# Mutating a minibinder against a P pilus assembly protein

The target was a P pilus assembly protein from Gammaproteobacteria, or possibly one domain of it. The site lay mainly along its C-terminal helices and the stretch leading into them.

Target sequence: MRFHQLRIGDRFRFEGELYTKHNALLAVHATSGRQQLIKRSAAVEPCPPETAGTPARREVPAAAVLAAFDAFYAQCRQLLAECGNDVQLDARLEQARRAFLDRLQNNSS

Starting 84-residue minibinder: MKNNEELNEERILLRILFDALLEFLKEAIEIFKDNGVSGDKLAEAFEDFLERLAEAMYEDSGGDVEDFLEELYIKFKKLLKENS

Predicted complex (target, then binder):
Amino acid sequence: MRFHQLRIGDRFRFEGELYTKHNALLAVHATSGRQQLIKRSAAVEPCPPETAGTPARREVPAAAVLAAFDAFYAQCRQLLAECGNDVQLDARLEQARRAFLDRLQNNSS
Amino acid sequence: MKNNEELNEERILLRILFDALLEFLKEAIEIFKDNGVSGDKLAEAFEDFLERLAEAMYEDSGGDVEDFLEELYIKFKKLLKENS
Repeated sequence: MRFHQLRIGDRFRFEGELYTKHNALLAVHATSGRQQLIKRSAAVEPCPPETAGTPARREVPAAAVLAAFDAFYAQCRQLLAECGNDVQLDARLEQARRAFLDRLQNNSS
Repeated sequence: MKNNEELNEERILLRILFDALLEFLKEAIEIFKDNGVSGDKLAEAFEDFLERLAEAMYEDSGGDVEDFLEELYIKFKKLLKENS
């Protein structure tokens, strides 16, 4: 079975260690509690109870991608503010944010 | 006329997103360096972002998302090293 075939919250073994699938990319190592990046194609052994083999499939909505970026942008701004943010540096970051959004909105035809 | 482009549209969208994210990361790293912010703090924020992005972008049919995010992470870490 492959990592991407697991549902979020499924328990599995990978490289002899026990994990719980946290999201599409990350799993929580059972004994350490650390999050780890696992490739979708990684061979995994599901733990009981197994799912019925009917994984949910969803398209990634553009709004959720933009929301994820906005949260990251807010963290970046917070980090700059903690270190005595310069107005010009804040404006540079905002310009970079606008450029990012413009590139996404201008997905070509 | 559109069959190849229909298949390529998903790849083009992922490429556009990847390039846009990478360009933002390059600028953010430079700004953080100019302001003396630790690259470790930016890396922590970026890892949180990857978690959210994985949830937002995941498609069961596409390992391209996982490869996209892994490649983005590798390139981010490389950029941090080159700018430190």

All structures and outcomes here were computed from models of the interface, not measured. Each mutant was built on the best design so far, the template, and its mutations were kept only if it did better.

## The helical face and its borders

The first mutant combined L53Q and E66S. Binder Leu53 had grazed target Val65 and Ala68, and Glu66 had rested on target Arg40. The prediction was that binding went down. Gln53 only brushed Ala68, Ser66 had no stable partner, and the binder shifted, shedding neighbouring contacts. Glutamine may have suited that nonpolar patch poorly, though either mutation could have been responsible.

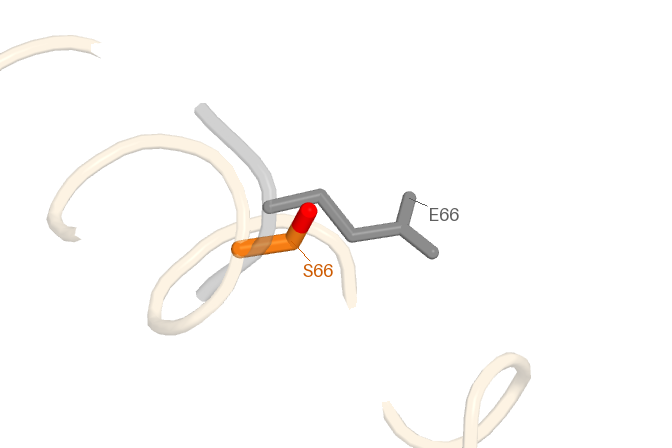
E66S is shown with the old side chain gray and the new one orange, with no target residue (blue in other close-ups) near enough to draw. Only one of the repeated predictions is pictured each time, with dashes for its possible hydrogen bonds; the text goes by what most predictions agree on, which may be fewer bonds.

Next came F49A and G62E. Binder Phe49 had nestled against target Ala68, Phe69 and Phe72, while Gly62 had no regular contact. Predicted binding was far worse than the template's. No reliable complex emerged, but losing a large ring from an aromatic cluster was the likelier cause.

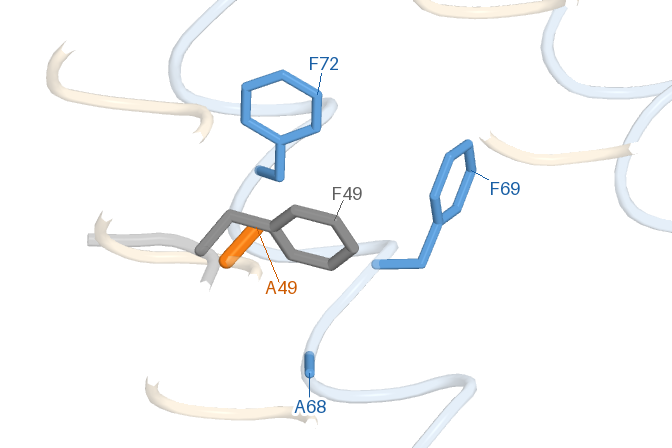
F49A is shown beside target Ala68, Phe69 and Phe72.

E10K changed a loop residue with no lasting contact, and A28M an alanine that just reached target Leu93. The result was a tighter predicted binder, which became the template. Met28 lay against target Cys76 and Leu93 while Lys10 stayed free, suggesting that the longer nonpolar side chain filled spare room.

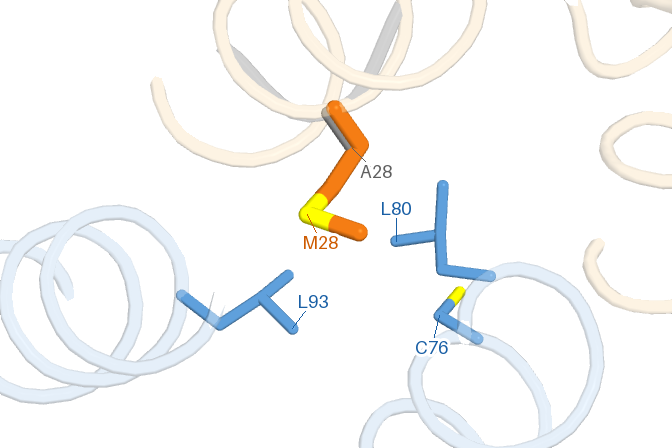
A28M is shown with target Cys76, Leu80 and Leu93.

I31L, D34E and G39L followed. Binder Ile31 had touched target Leu80, Arg92 and Leu93, Asp34 had paired with that arginine, and Gly39 had no partner. With these mutations, modelled affinity was preserved. In a shifted pose, Leu31 added target Leu89 and Glu34 kept the salt bridge, so the chemistry changed little.

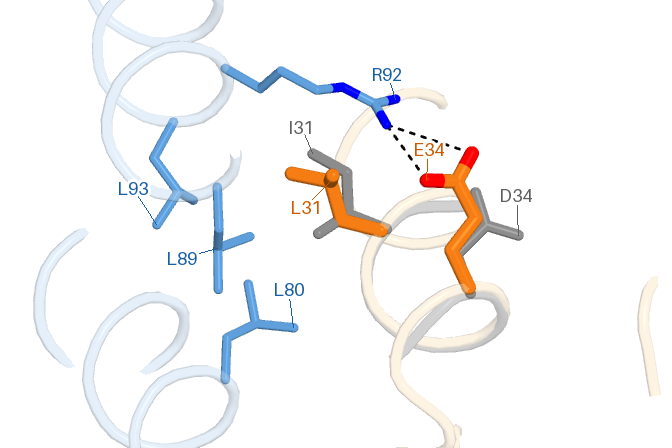
I31L and D34E are shown with target Leu80, Leu89, Arg92 and Leu93.

F49W enlarged the ring facing target Ala68, Phe69 and Phe72, while R52Y replaced an arginine that touched target Ala68 and Ala71 and hydrogen-bonded to Gln75. The computed call was that binding fell. Trp49 kept its partners and bonded to the Ala68 backbone, but Tyr52 lost contact, which perhaps outweighed that addition.

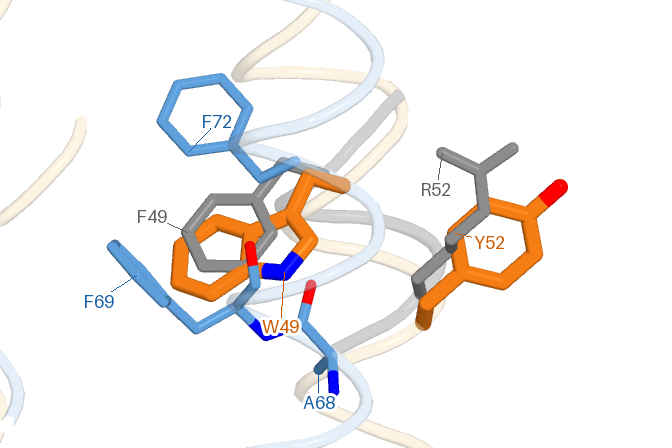
F49W and R52Y are shown with target Ala68, Phe69 and Phe72.

F24K, F32N, A45K and A56Y came together. Binder Phe24 had sat among target Phe69, Phe72, Tyr73, Ala96 and Phe100, and Phe32 against target Cys76, Leu79 and Leu80. Ala45 had met target Phe72 and Gln75, and Ala56 target Ala64. Expected binding was far poorer than the template's. The binder could not be placed with confidence, plausibly because polar and charged groups now faced a greasy surface.

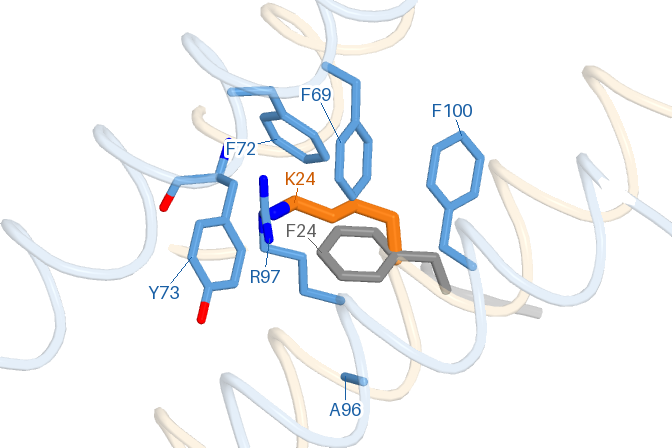
F24K is shown among target Phe69, Phe72, Tyr73, Ala96, Arg97 and Phe100.

## The target's strand, helices and connecting loop

Another mutant carried R11M, R15D, N35R and A45P. Neither binder arginine had held a contact, Asn35 had touched target Leu80, and Ala45 target Phe72 and Gln75. It was modelled as a tighter binder and became the template.

The pose shifted, and Met11 lay along target strand residues Glu59, Val60 and Pro61, while binder Lys10 made a backbone hydrogen bond with target Ala62. Arg35 added target Leu89, a bond to the Gly84 backbone and a salt bridge with Asp86. Pro45 kept alanine's partners. Extra grip at both ends of the site probably helped, but no mutation was tested alone.

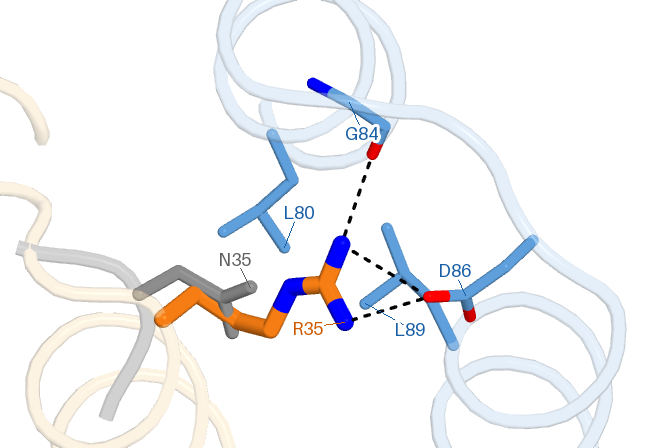
N35R is shown with target Leu80, Gly84, Asp86 and Leu89.

L13P, F49Y, M57V and E70I were next. Binder Leu13 had touched target Glu59, Phe49 the aromatic cluster, Met57 target Val60, and Glu70 nothing consistently. With these in place, predicted affinity held. Tyr49 kept the ring's contacts, Val57 added target Pro61 and Ile70 reached target His4, while Pro13 made only glancing contacts. Gains and losses may have cancelled.

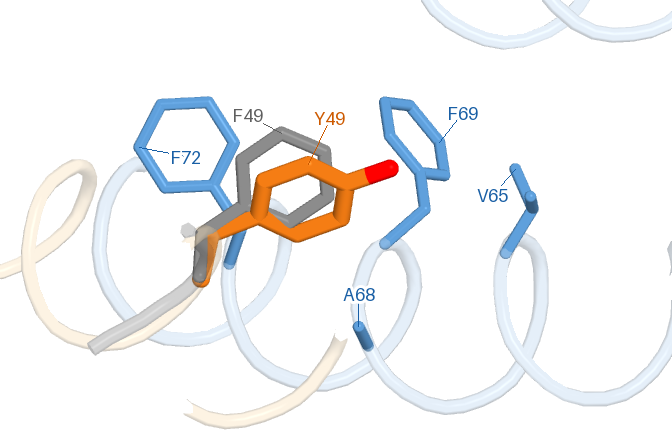
F49Y is shown with target Val65, Ala68, Phe69 and Phe72.

I31L, E59D and D60Y changed the isoleucine on target Leu80 and Arg92, plus two loop acids that skimmed target Arg57. The prediction was flat binding. Leu31 added target Leu89 and Leu93, and Tyr60 met target Pro61, so more contact did not guarantee improvement.

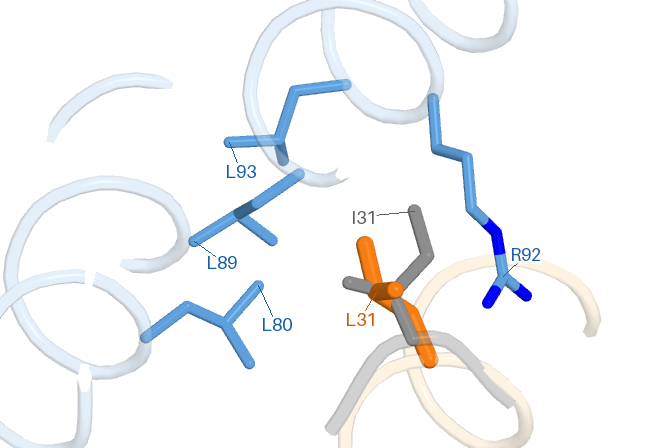
I31L is shown with target Leu80, Leu89, Arg92 and Leu93.

E6A and M57V altered residues that had brushed target Gln105 and leaned on target Val60, respectively. Computed binding was on par with the template's. Ala6 made no contact, and the smaller Val57 apparently sufficed to cover Val60.

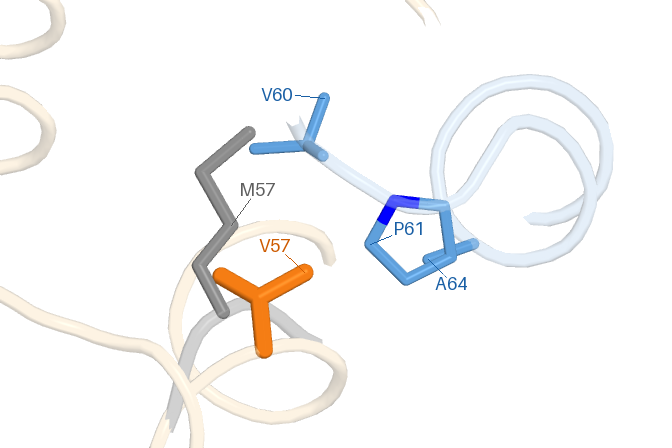
M57V is shown with target Val60, Pro61 and Ala64.

M1E and I31V replaced a methionine grazing target Arg97 and the isoleucine on target Leu80 and Arg92. This mutant was predicted to bind as tightly as the template. Val31 retained both partners, and Glu1 sat near target Glu94, a like-charge pairing perhaps tolerated at a chain end.

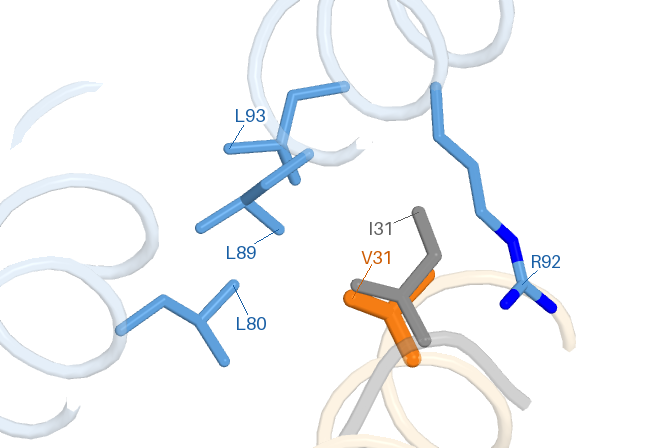
I31V is shown with target Leu80, Leu89, Arg92 and Leu93.

L25V, E30T, F32Y and R35Y all fell on the binder's second helix. Leu25 had touched target Phe72, Glu30 had grazed target Arg92, Phe32 had covered the target's Cys76 patch, and Arg35 had paired with target Asp86. Here modelled affinity was maintained. Val25 loosened on Phe72, but Tyr32 kept its packing and bonded to the Cys76 backbone. Tyr35 hydrogen-bonded to target Asp86 and the Leu89 backbone, possibly compensating for the salt bridge.

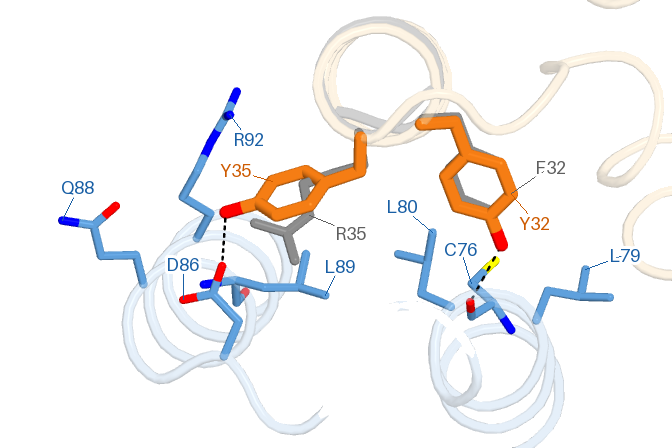
R35Y and F32Y are shown with target residues including Cys76, Leu80, Asp86 and Leu89.

## The polar rim and adjoining packing

K10R and E23L followed. Binder Lys10 had bonded to target Ala62 and touched Ser108, and Glu23 had rested on target Arg103. The computed call was unchanged binding. Arg10 kept the backbone bond, which needs no particular side chain, and hydrogen-bonded to Ser108. Leu23 still lay on Arg103.

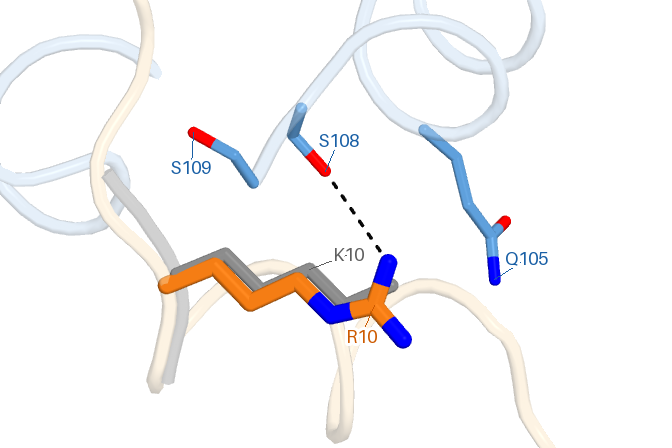
K10R is shown with target Gln105, Ser108 and Ser109.

M1G, E59D and D60Y changed the methionine skimming target Arg97 and the two acids skimming target Arg57. Predicted binding was better than the template's, and all three were carried forward. Tyr60 settled on target Pro61, while Gly1 and Asp59 had no stable partners. The same loop mutations had brought no gain alongside I31L, so the contacts did not explain this result.

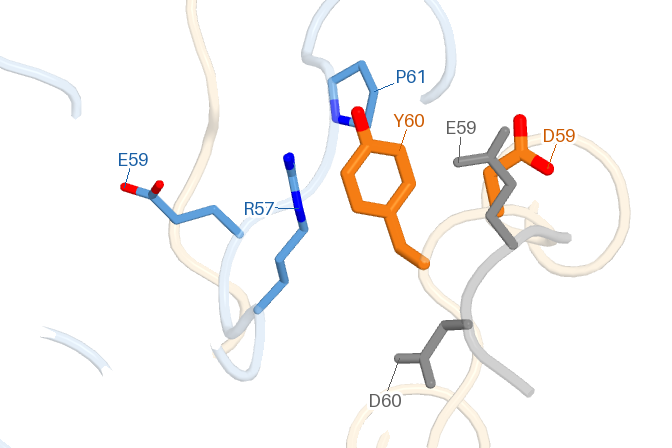
D60Y and E59D are shown with target Arg57, Glu59 and Pro61.

Then came E27V, D64E and E71R. Binder Glu27 had paired with target Arg92 and touched Ala96, Asp64 had grazed target Arg58, and Glu71 had been free. The mutant was modelled as an equally tight binder. Val27 kept only Ala96, and Glu64 lay against Arg58. Binder Asp34, also paired with Arg92, may have made the lost bridge dispensable.

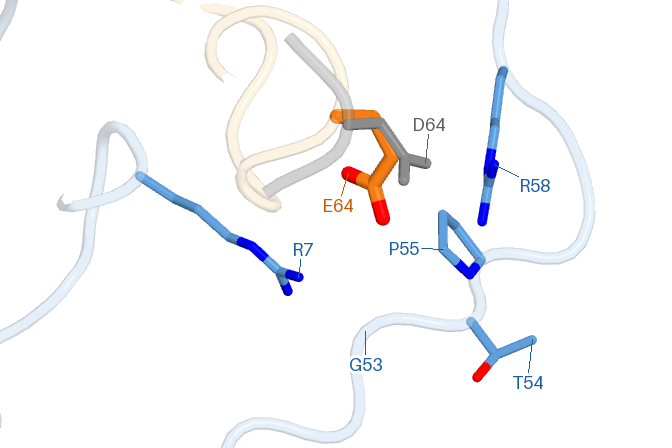
D64E is shown with target Arg7, Gly53, Thr54, Pro55 and Arg58.

F32D, D34W, F46M and M57V replaced residues facing the target's Cys76 patch, Arg92, Phe72 and Val60, respectively. With these mutations, predicted affinity slipped. Asp32 lost the patch, Met46 scarcely reached Phe72, and Trp34 traded its salt bridge for packing on target Leu89 and Arg92. Binder Arg35 also lost its bridge. A charge facing nonpolar residues was one likely cost among several.

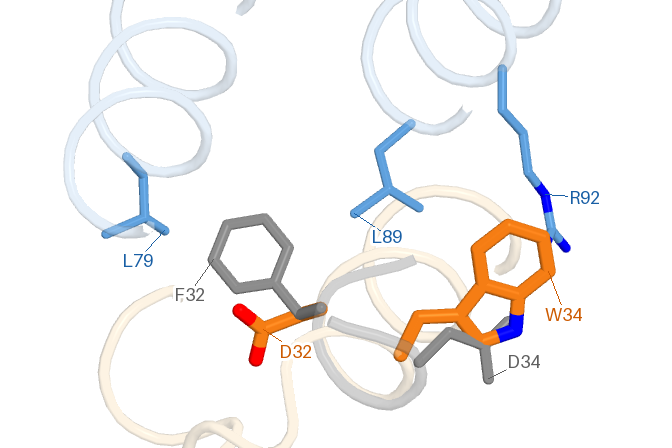
F32D and D34W are shown with target Leu79, Leu89 and Arg92.

N3Q, N4A, M11A and F46Y were combined next. The binder's asparagines had brushed the target's last helix, Met11 had spanned target Glu59 to Pro61, and Phe46 had touched target Phe72. The prediction was that binding dropped. Ala11 reached only Glu59, whereas Tyr46 kept Phe72 and Gln3 gained hydrogen bonds to target Asp102 and Gln105. Reduced strand coverage seemed the likeliest reason.

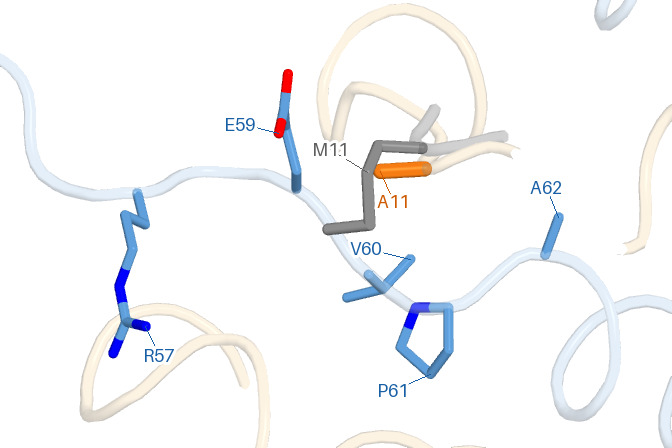
M11A is shown with target Arg57, Glu59, Val60, Pro61 and Ala62.

L25V, E30K and D34E revisited the leucine on target Phe72, the glutamate grazing target Arg92 and the aspartate paired with it. Expected binding matched the template's. Val25 made lighter contact and Lys30 put a like charge near Arg92, but Glu34 preserved the salt bridge, which may have been enough.

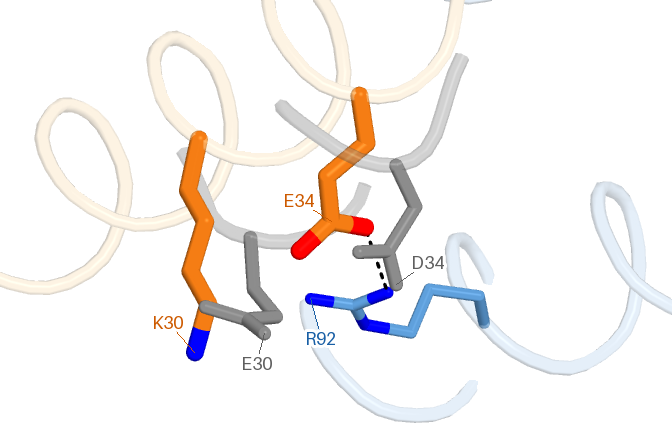
D34E and E30K are shown with target Arg92.

N3S, E30K and D64E changed residues in faint contact: Asn3 with target Arg98 and Gln105, Glu30 with target Arg92, and Asp64 with target Arg58. The resulting binder was predicted to be about as tight as the template. Ser3 lost contact and Glu64 formed a salt bridge with Arg58, perhaps too exposed to contribute much.

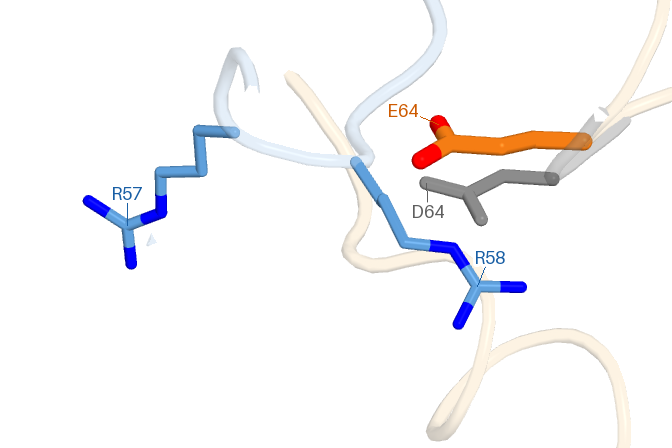
D64E is shown with target Arg57 and Arg58.

## The whole interface

The best design carried M1G, E10K, R11M, R15D, A28M, N35R, A45P, E59D and D60Y. It had a confidently modelled interface and was predicted to bind far better than the start.

Final sequence: GKNNEELNEKMILLDILFDALLEFLKEMIEIFKDRGVSGDKLAEPFEDFLERLAEAMYDYSGGDVEDFLEELYIKFKKLLKENS

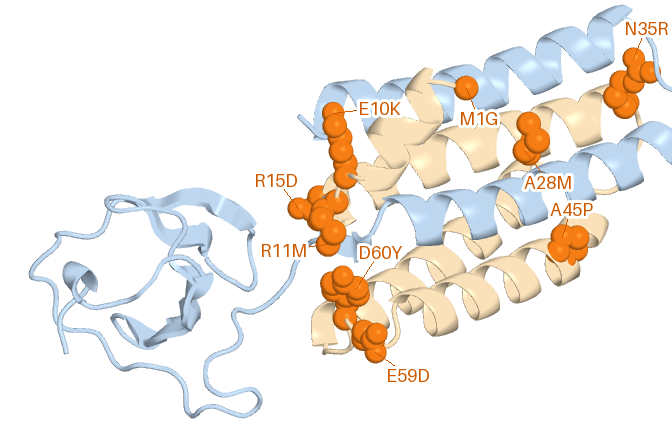
The final complex is shown with the target pale blue, the binder pale orange and the side chains that differ from the start as orange spheres.

The predictions favored a nonpolar core, with binder Phe24 and Phe49 against target Phe69 and Phe72, and binder Met28 and Phe32 around target Cys76. Tyrosine was tolerated at binder positions 32 and 49, as were leucine and valine at 31.

At the ends of the site, they favored a long nonpolar side chain at binder position 11 along the target strand, and arginine or tyrosine at 35 to engage target Asp86. The best design also kept an acid at 34 facing target Arg92 and placed Tyr60 on target Pro61, though that tyrosine's contribution remained uncertain.

Because the mutations came in groups, these preferences were inferences. The changes to avoid appeared to be small or charged replacements for core rings, alanine at binder position 11, and loss of the contacts at 52 and 53. Adjusting charges around the rim generally made little predicted difference.